Side-chain swaps in a nanobody against an HPt domain-containing protein

The starting design was a nanobody (VHH) modelled against a mostly helical surface of an HPt domain-containing protein from Desulfobulbales, which it met with all three CDR loops and part of its framework. All structures and outcomes here were computed, and no affinity was measured.

Target sequence: MSARQLSDRIRLFLCEQFQLTPDQVAEMMPNFIATLSVHMENLERSLAADDPLVIGKAGHTIKGALLNLGLTDYAELAYAIEKMGKGGDRSADYKALVANLRRLITPLIG

Starting nanobody, numbered sequentially along the chain: QVQLQESGGGLVQAGGSLRLSCAASGSISNFNIAGWYRQAPGKQREFVAISFDDYTRYAGSVKGRFTISRDNAKNTVYLQMNSLEPEDTAVYYCNVLVELTLYWGQGTQVTVSA

Predicted complex (target, then binder):
Amino acid sequence: MSARQLSDRIRLFLCEQFQLTPDQVAEMMPNFIATLSVHMENLERSLAADDPLVIGKAGHTIKGALLNLGLTDYAELAYAIEKMGKGGDRSADYKALVANLRRLITPLIG
Amino acid sequence: QVQLQESGGGLVQAGGSLRLSCAASGSISNFNIAGWYRQAPGKQREFVAISFDDYTRYAGSVKGRFTISRDNAKNTVYLQMNSLEPEDTAVYYCNVLVELTLYWGQGTQVTVSA
């Protein structure tokens, strides 16, 4: 999905939910992108811990940010990481799951 | 599901201050978008303030006078209202976005007398 398509999804969702104008959401968009970037980076850094619980907690955080932006399909990917990590699943390929989420949101966050 | 309860409204003289509280029945965090809205008699509900992570934004008419804040340990969102004017008279509503659902409180009345 392109950067514009992702931005339009966020805008439509937030305008509808918060009764905000498109201009108000546009002013907020850089902060949403910056926050999402930080959480994606933190999730990627969590892989170095080699600890499912640490990875799962980072997955929880980015899931919350994605849900707040109305990106439900991406939030489901983050939820899978959260659930496996918090459940202590050492058989999951967390590097592949995290890389897939990064790839899908990169058009928005860079 | 989340229930929101506003408190802290009341009658105050112009130039006074009030602090509104919005207590959530479930856990909220900085990553839950939270806001304050108000509705004066005969008018549409209007945006007052919104908070997301470290970002805050205010309606022009309240900027510099009102401050949105949170205490996540208490699952509570606040609106500090300073230098109140009669035009601030309204029912104030909080909202919080939790897992794709925007929850609203029932409102608290603020009345500012001249």
């Amino acid at each position: 999905m392109s950067a514009r398509q992702l931005s339009d999804r966020i805008r439509l969702f937030l305008c509808e939910q918060f009764q905000l104008t498109p201009d108000q959401v546009a002013e907020m968009m850089p902060n949403f992108i910056a926050t999402l970037s930080v959480h994606m980076e933190n999730l990627e850094r969590s892989l170095a811990a080699d600890d499912p619980l640490v990875i799962g907690k980072a997955g929880h955080t980015i899931k919350g940010a994605l849900l707040n932006l109305g990106l439900t399909d991406y939030a489901e990917l983050a939820y899978a990481i959260e659930k496996m990590g918090k459940g202590g699943d050492r058989s999951a390929d967390y590097k592949a799951l995290v890389a897939n989420l990064r790839r899908l949101i990169t058009p928005l966050i860079g | 599901q989340v229930q929101l309860q506003e408190s802290g409204g009341g009658l105050v003289q112009a130039g006074g201050s009030l602090r509104l509280s919005c207590a959530a029945s479930g856990s909220i965090s900085n990553f839950n978008i939270a806001g304050w809205y108000r509705q004066a008699p005969g008018k549409q509900r209007e945006f007052v303030a919104i908070s997301f992570d470290d970002y805050t934004r205010y309606a022009g008419s309240v900027k510099g006078r009102f401050t949105i804040s949170r205490d996540n340990a208490k699952n509570t969102v606040y609106l500090q209202m300073n230098s109140l004017e009669p035009e601030d008279t309204a029912v104030y509503y909080c909202n919080v976005l939790v897992e794709l659902t925007l929850y609203w409180g029932q409102g608290t009345q603020v009345t500012v007398s001249a």

The target's Phe18 lay among the binder's Ile33, Tyr37, Ile50, Asn95, Leu97 and Leu102. The target's Asn68 formed hydrogen bonds with the CDR1 backbone, and its Glu27 made a salt bridge with binder Arg57. Each variant was made from, and compared with, the best design so far, called the incumbent.

Swapping isoleucine 33 to arginine in CDR1 made predicted binding far weaker. Ile33 had rested against the target's Phe18 and Asn68, and the variant could not be placed reliably. A long, charged side chain probably suited this partly nonpolar site poorly.

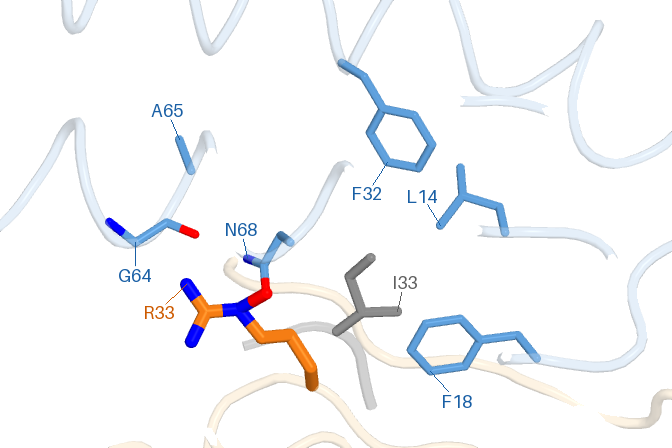
Isoleucine 33 (gray) to arginine (orange), with target residues including Phe18, Phe32 and Asn68 in blue. Each close-up shows one of several predicted models, with close polar atoms joined by dashes; the description keeps to bonds found in a majority of the models.

With leucine 102 to phenylalanine in CDR3, computed binding went down. Leu102 had touched the target's Gln17 and Phe18. The rigid ring may have fitted less well, though there was no dependable structure to confirm this.

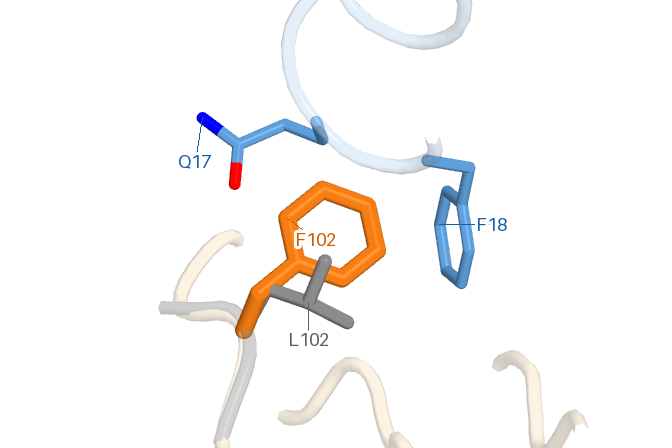
Leucine 102 to phenylalanine, laid onto the earlier pose beside target Gln17 and Phe18.

Changing phenylalanine 52 to lysine in CDR2 was predicted to be severely damaging. The ring had lain against the target's Phe32, Thr35 and Asn68, and the variant's binding mode was uncertain. Trading aromatic packing for a charge was a plausible cause.

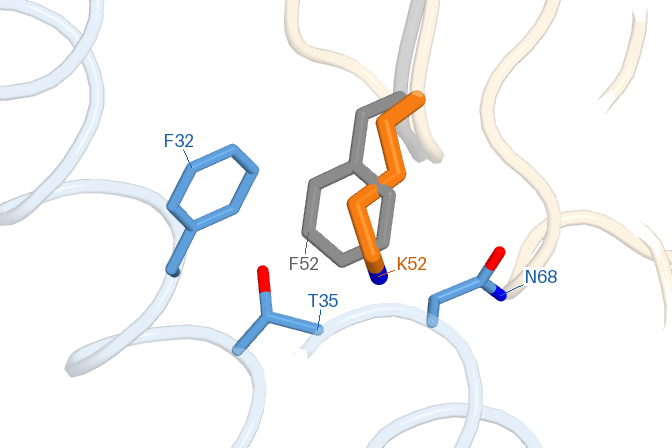
Phenylalanine 52 to lysine, laid onto the earlier pose beside target Phe32, Thr35 and Asn68.

The swap of phenylalanine 52 to methionine was predicted to bind worse. Again the model found no convincing arrangement. Methionine cost less than lysine, suggesting that nonpolar character helped near the target's Phe32 but did not replace the ring's shape.

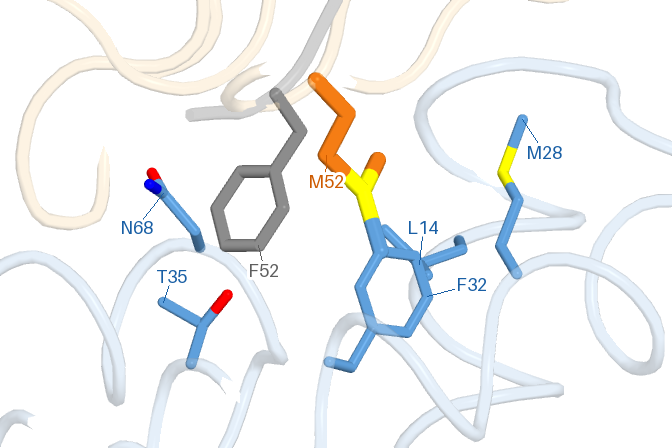
Phenylalanine 52 to methionine, with target Met28, Phe32, Thr35 and Asn68.

Changing aspartate 53 to leucine in CDR2 left computed binding about level, and the incumbent stayed. Asp53 had contacted the target's Thr35, whereas Leu53 met its Glu27 in a different pose, so the two side chains were not compared in the same surroundings.

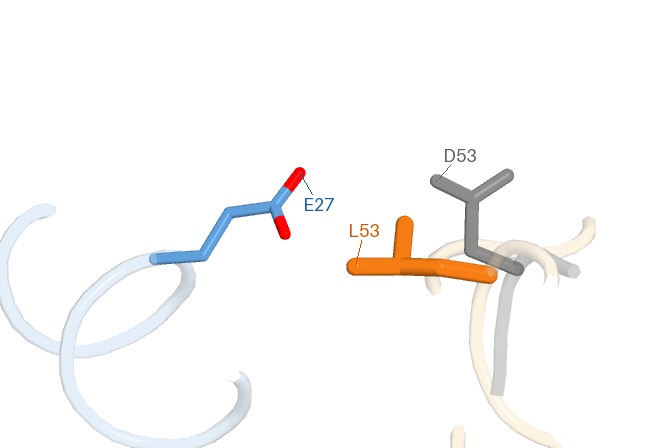
Aspartate 53 to leucine near target Glu27, with the old binder laid onto the new pose.

A variant carrying leucine 97 to histidine in CDR3 was less likely to bind, by the model. Leu97 had fitted among the target's Phe13, Phe18 and Asn68. The histidine ring may have had the wrong geometry for this space, but its placement was too uncertain to tell.

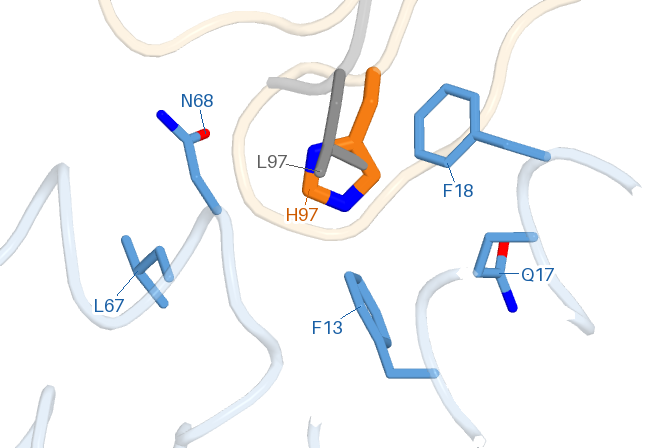
Leucine 97 to histidine, with target Phe13, Gln17, Phe18 and Asn68.

Swapping isoleucine 33 to methionine was predicted to be tolerated, without a gain, and was not kept. Met33 preserved the old contacts and also reached the target's Leu14 and Phe32. Elsewhere the binder gained contact with target His60 and Leu69, while its Phe31 lost target Thr61 and a backbone hydrogen bond to target Asn68. These shifts may have cancelled out.

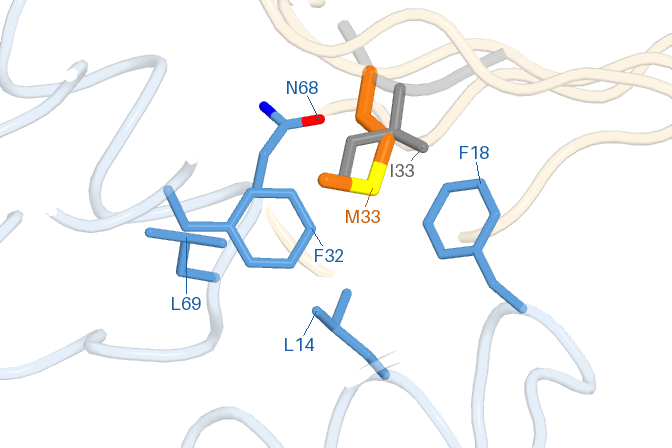
Isoleucine 33 to methionine, with target Leu14, Phe18, Phe32 and Asn68.

With phenylalanine 31 to glutamate in CDR1, computed binding went up sharply, and this variant became the incumbent. Glu31 gave up the ring's contact with target His39 but retained target Thr61 and the backbone hydrogen bond to target Asn68. The binder's Ile33 and Phe52 newly reached the target's Phe32 and Asn31, respectively, while Ile33 lost its backbone hydrogen bond and binder Leu102 parted from target Gln17. These modest exchanges did not explain so large a gain.

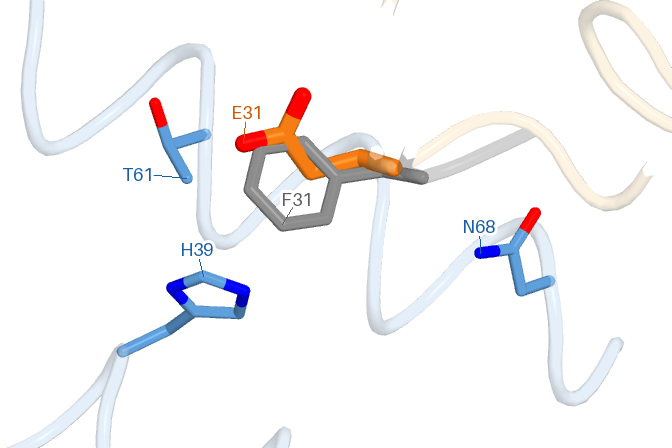
Phenylalanine 31 to glutamate, with target His39, Thr61 and Asn68.

Shortening leucine 100 to alanine in CDR3 made little difference to predicted binding, and leucine was retained. Ala100 scarcely reached the target's Phe13, Leu67 and Thr72, which leucine had covered, and binder Glu99 lost contact with target Leu67. That patch apparently contributed little.

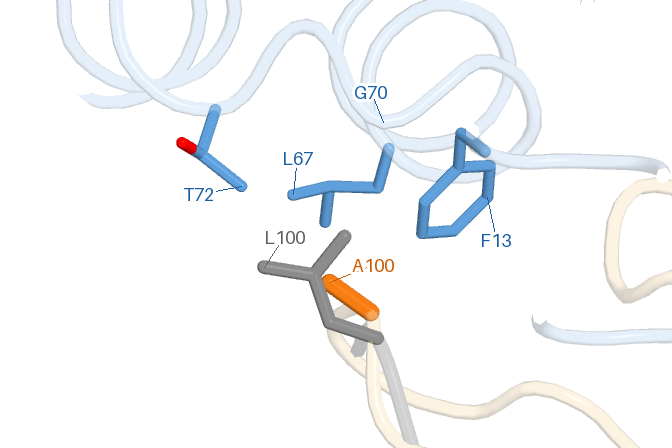
Leucine 100 to alanine, with target Phe13, Leu67 and Thr72.

The swap of arginine 57 to tyrosine in CDR2 was predicted to bind better and was carried forward with Glu31. Arginine had formed a salt bridge with target Glu27 and touched target Met28. Tyrosine lay along the target's Gln24, Glu27 and Met28 and hydrogen-bonded to Glu27, while the binder's Leu97 and Leu102 picked up target Gln17. The gain could have come from adding the ring, removing arginine or resettling the neighbouring loops.

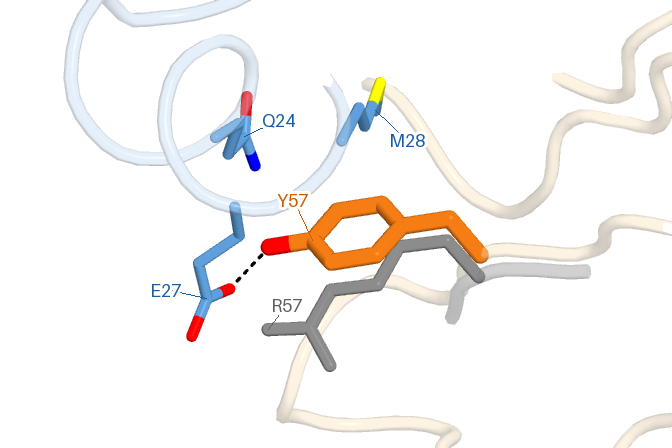
Arginine 57 to tyrosine, with target Gln24, Glu27 and Met28.

Changing isoleucine 50 to tyrosine in CDR2 weakened predicted binding. Ile50 had bridged the target's Phe18 and Met28, whereas Tyr50 met its Met28 and Phe32. The binder's Phe52 and Asp53 both lost target Thr35, suggesting that the larger side chain displaced the loop as well as giving up Phe18.

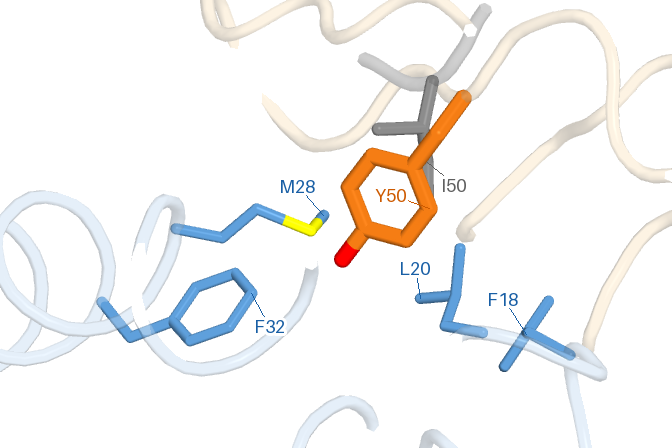
Isoleucine 50 to tyrosine, with target Phe18, Leu20, Met28 and Phe32.

A variant carrying leucine 97 to glutamine was more likely to bind, by the model, and became the incumbent, with Glu31 and Tyr57 retained. Gln97 lost leucine's contacts with the target's Phe13 and Asn68 but stayed against its Gln17 and Phe18. Both Gln97 and the backbone of binder Leu100 now hydrogen-bonded to target Gln17. A flexible amide could probably reach this polar partner in a way that histidine's ring could not.

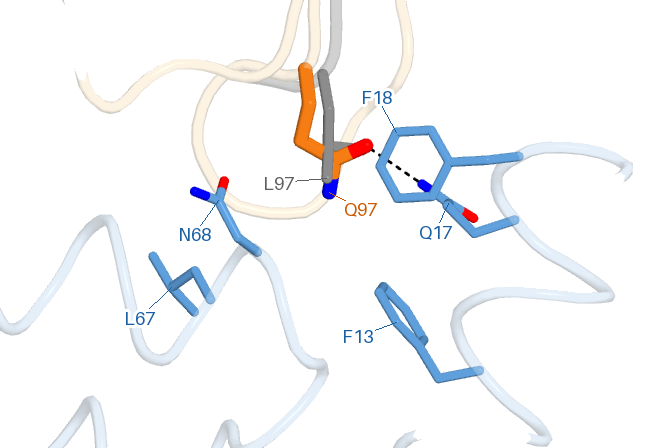
Leucine 97 to glutamine, with target Phe13, Gln17, Phe18 and Asn68.

With tyrosine 57 to aspartate, computed binding held roughly steady, and tyrosine stayed. The ring's packing and hydrogen bond disappeared, and Asp57 put a negative charge near the target's Glu27, while binder Phe47 gained target Met28. The contacts did not account for this tolerance, which hinted that the earlier gain owed more to removing arginine than to adding tyrosine.

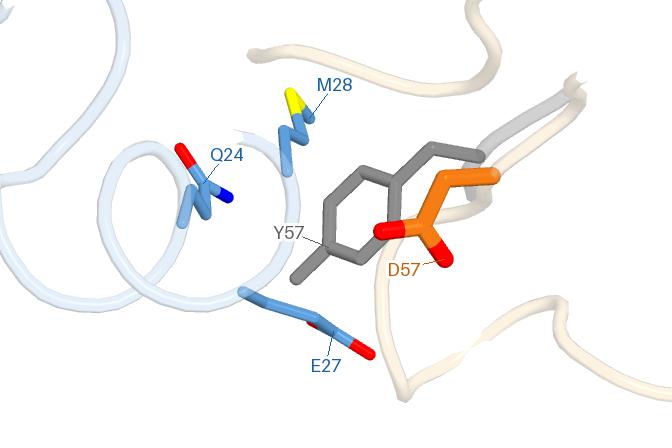
Tyrosine 57 to aspartate, with target Gln24, Glu27 and Met28.

Swapping glutamate 99 to serine in CDR3 was predicted to be neutral and was not adopted. Ser99 lost a salt bridge to the target's Lys63 and only grazed its Leu67. The charge pair seemed dispensable, as salt bridges often are when water competes for both partners.

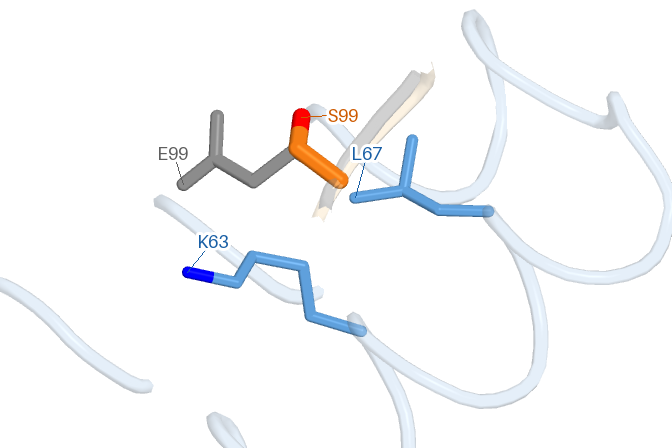
Glutamate 99 to serine, with target Lys63 and Leu67.

Changing leucine 102 to glutamate lowered computed binding. Glu102 largely withdrew from the target's Gln17 and Phe18, and the backbone of binder Leu100 lost its hydrogen bond to that glutamine. New contacts with target Gln19 and the backbone of target Leu67 evidently did not compensate. Together with the phenylalanine result, this suggested a need for a nonpolar side chain of leucine's size and shape.

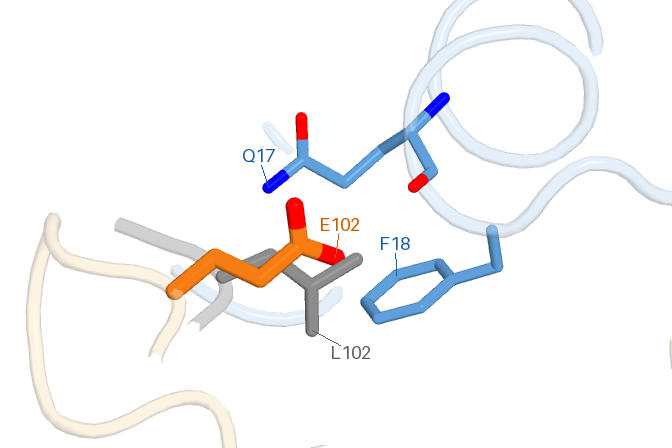
Leucine 102 to glutamate, with target Gln17 and Phe18.

Lengthening aspartate 53 to glutamate left predicted binding essentially unchanged, and the incumbent stood. Both acids touched the target's Thr35 and hydrogen-bonded to its His39, so the site appeared to accept either length.

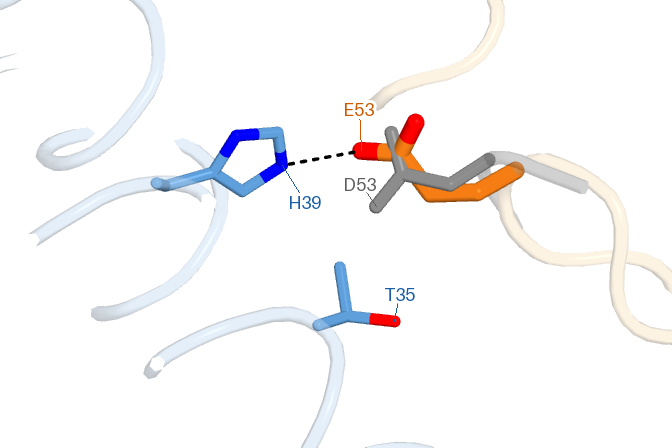
Aspartate 53 to glutamate, with target Thr35 and His39.

The best design overall combined phenylalanine 31 to glutamate, arginine 57 to tyrosine and leucine 97 to glutamine. It was predicted to bind far better than the starting design, and its interface was modelled with confidence.

Final sequence: QVQLQESGGGLVQAGGSLRLSCAASGSISNENIAGWYRQAPGKQREFVAISFDDYTYYAGSVKGRFTISRDNAKNTVYLQMNSLEPEDTAVYYCNVQVELTLYWGQGTQVTVSA

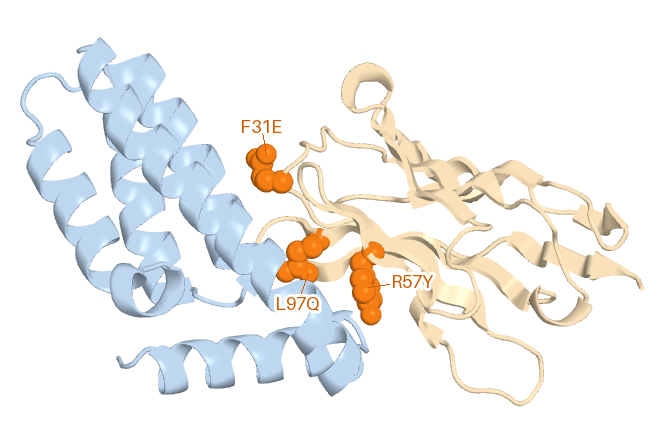
The final complex, with the target in pale blue, the binder in pale orange and the changed side chains as orange spheres.

Taken together, the predictions favored a binder that covered the target's Phe18, Met28 and Phe32 with closely fitting nonpolar side chains: isoleucine or methionine at 33, isoleucine at 50, phenylalanine at 52 and leucine at 102. The binder's framework residues Tyr37, Arg45 and Phe47 also met target residues 18 to 20 but were never varied. Around this core, the predictions favored glutamate over phenylalanine at binder position 31, tyrosine or aspartate at 57, and glutamine at 97 to pair with the target's Gln17. Binder positions 53, 99 and 100 tolerated the swaps tried. The choices to avoid, by the model, were charge at binder positions 33, 52 or 102, rings at 50, 97 or 102, and loss of the ring at 52.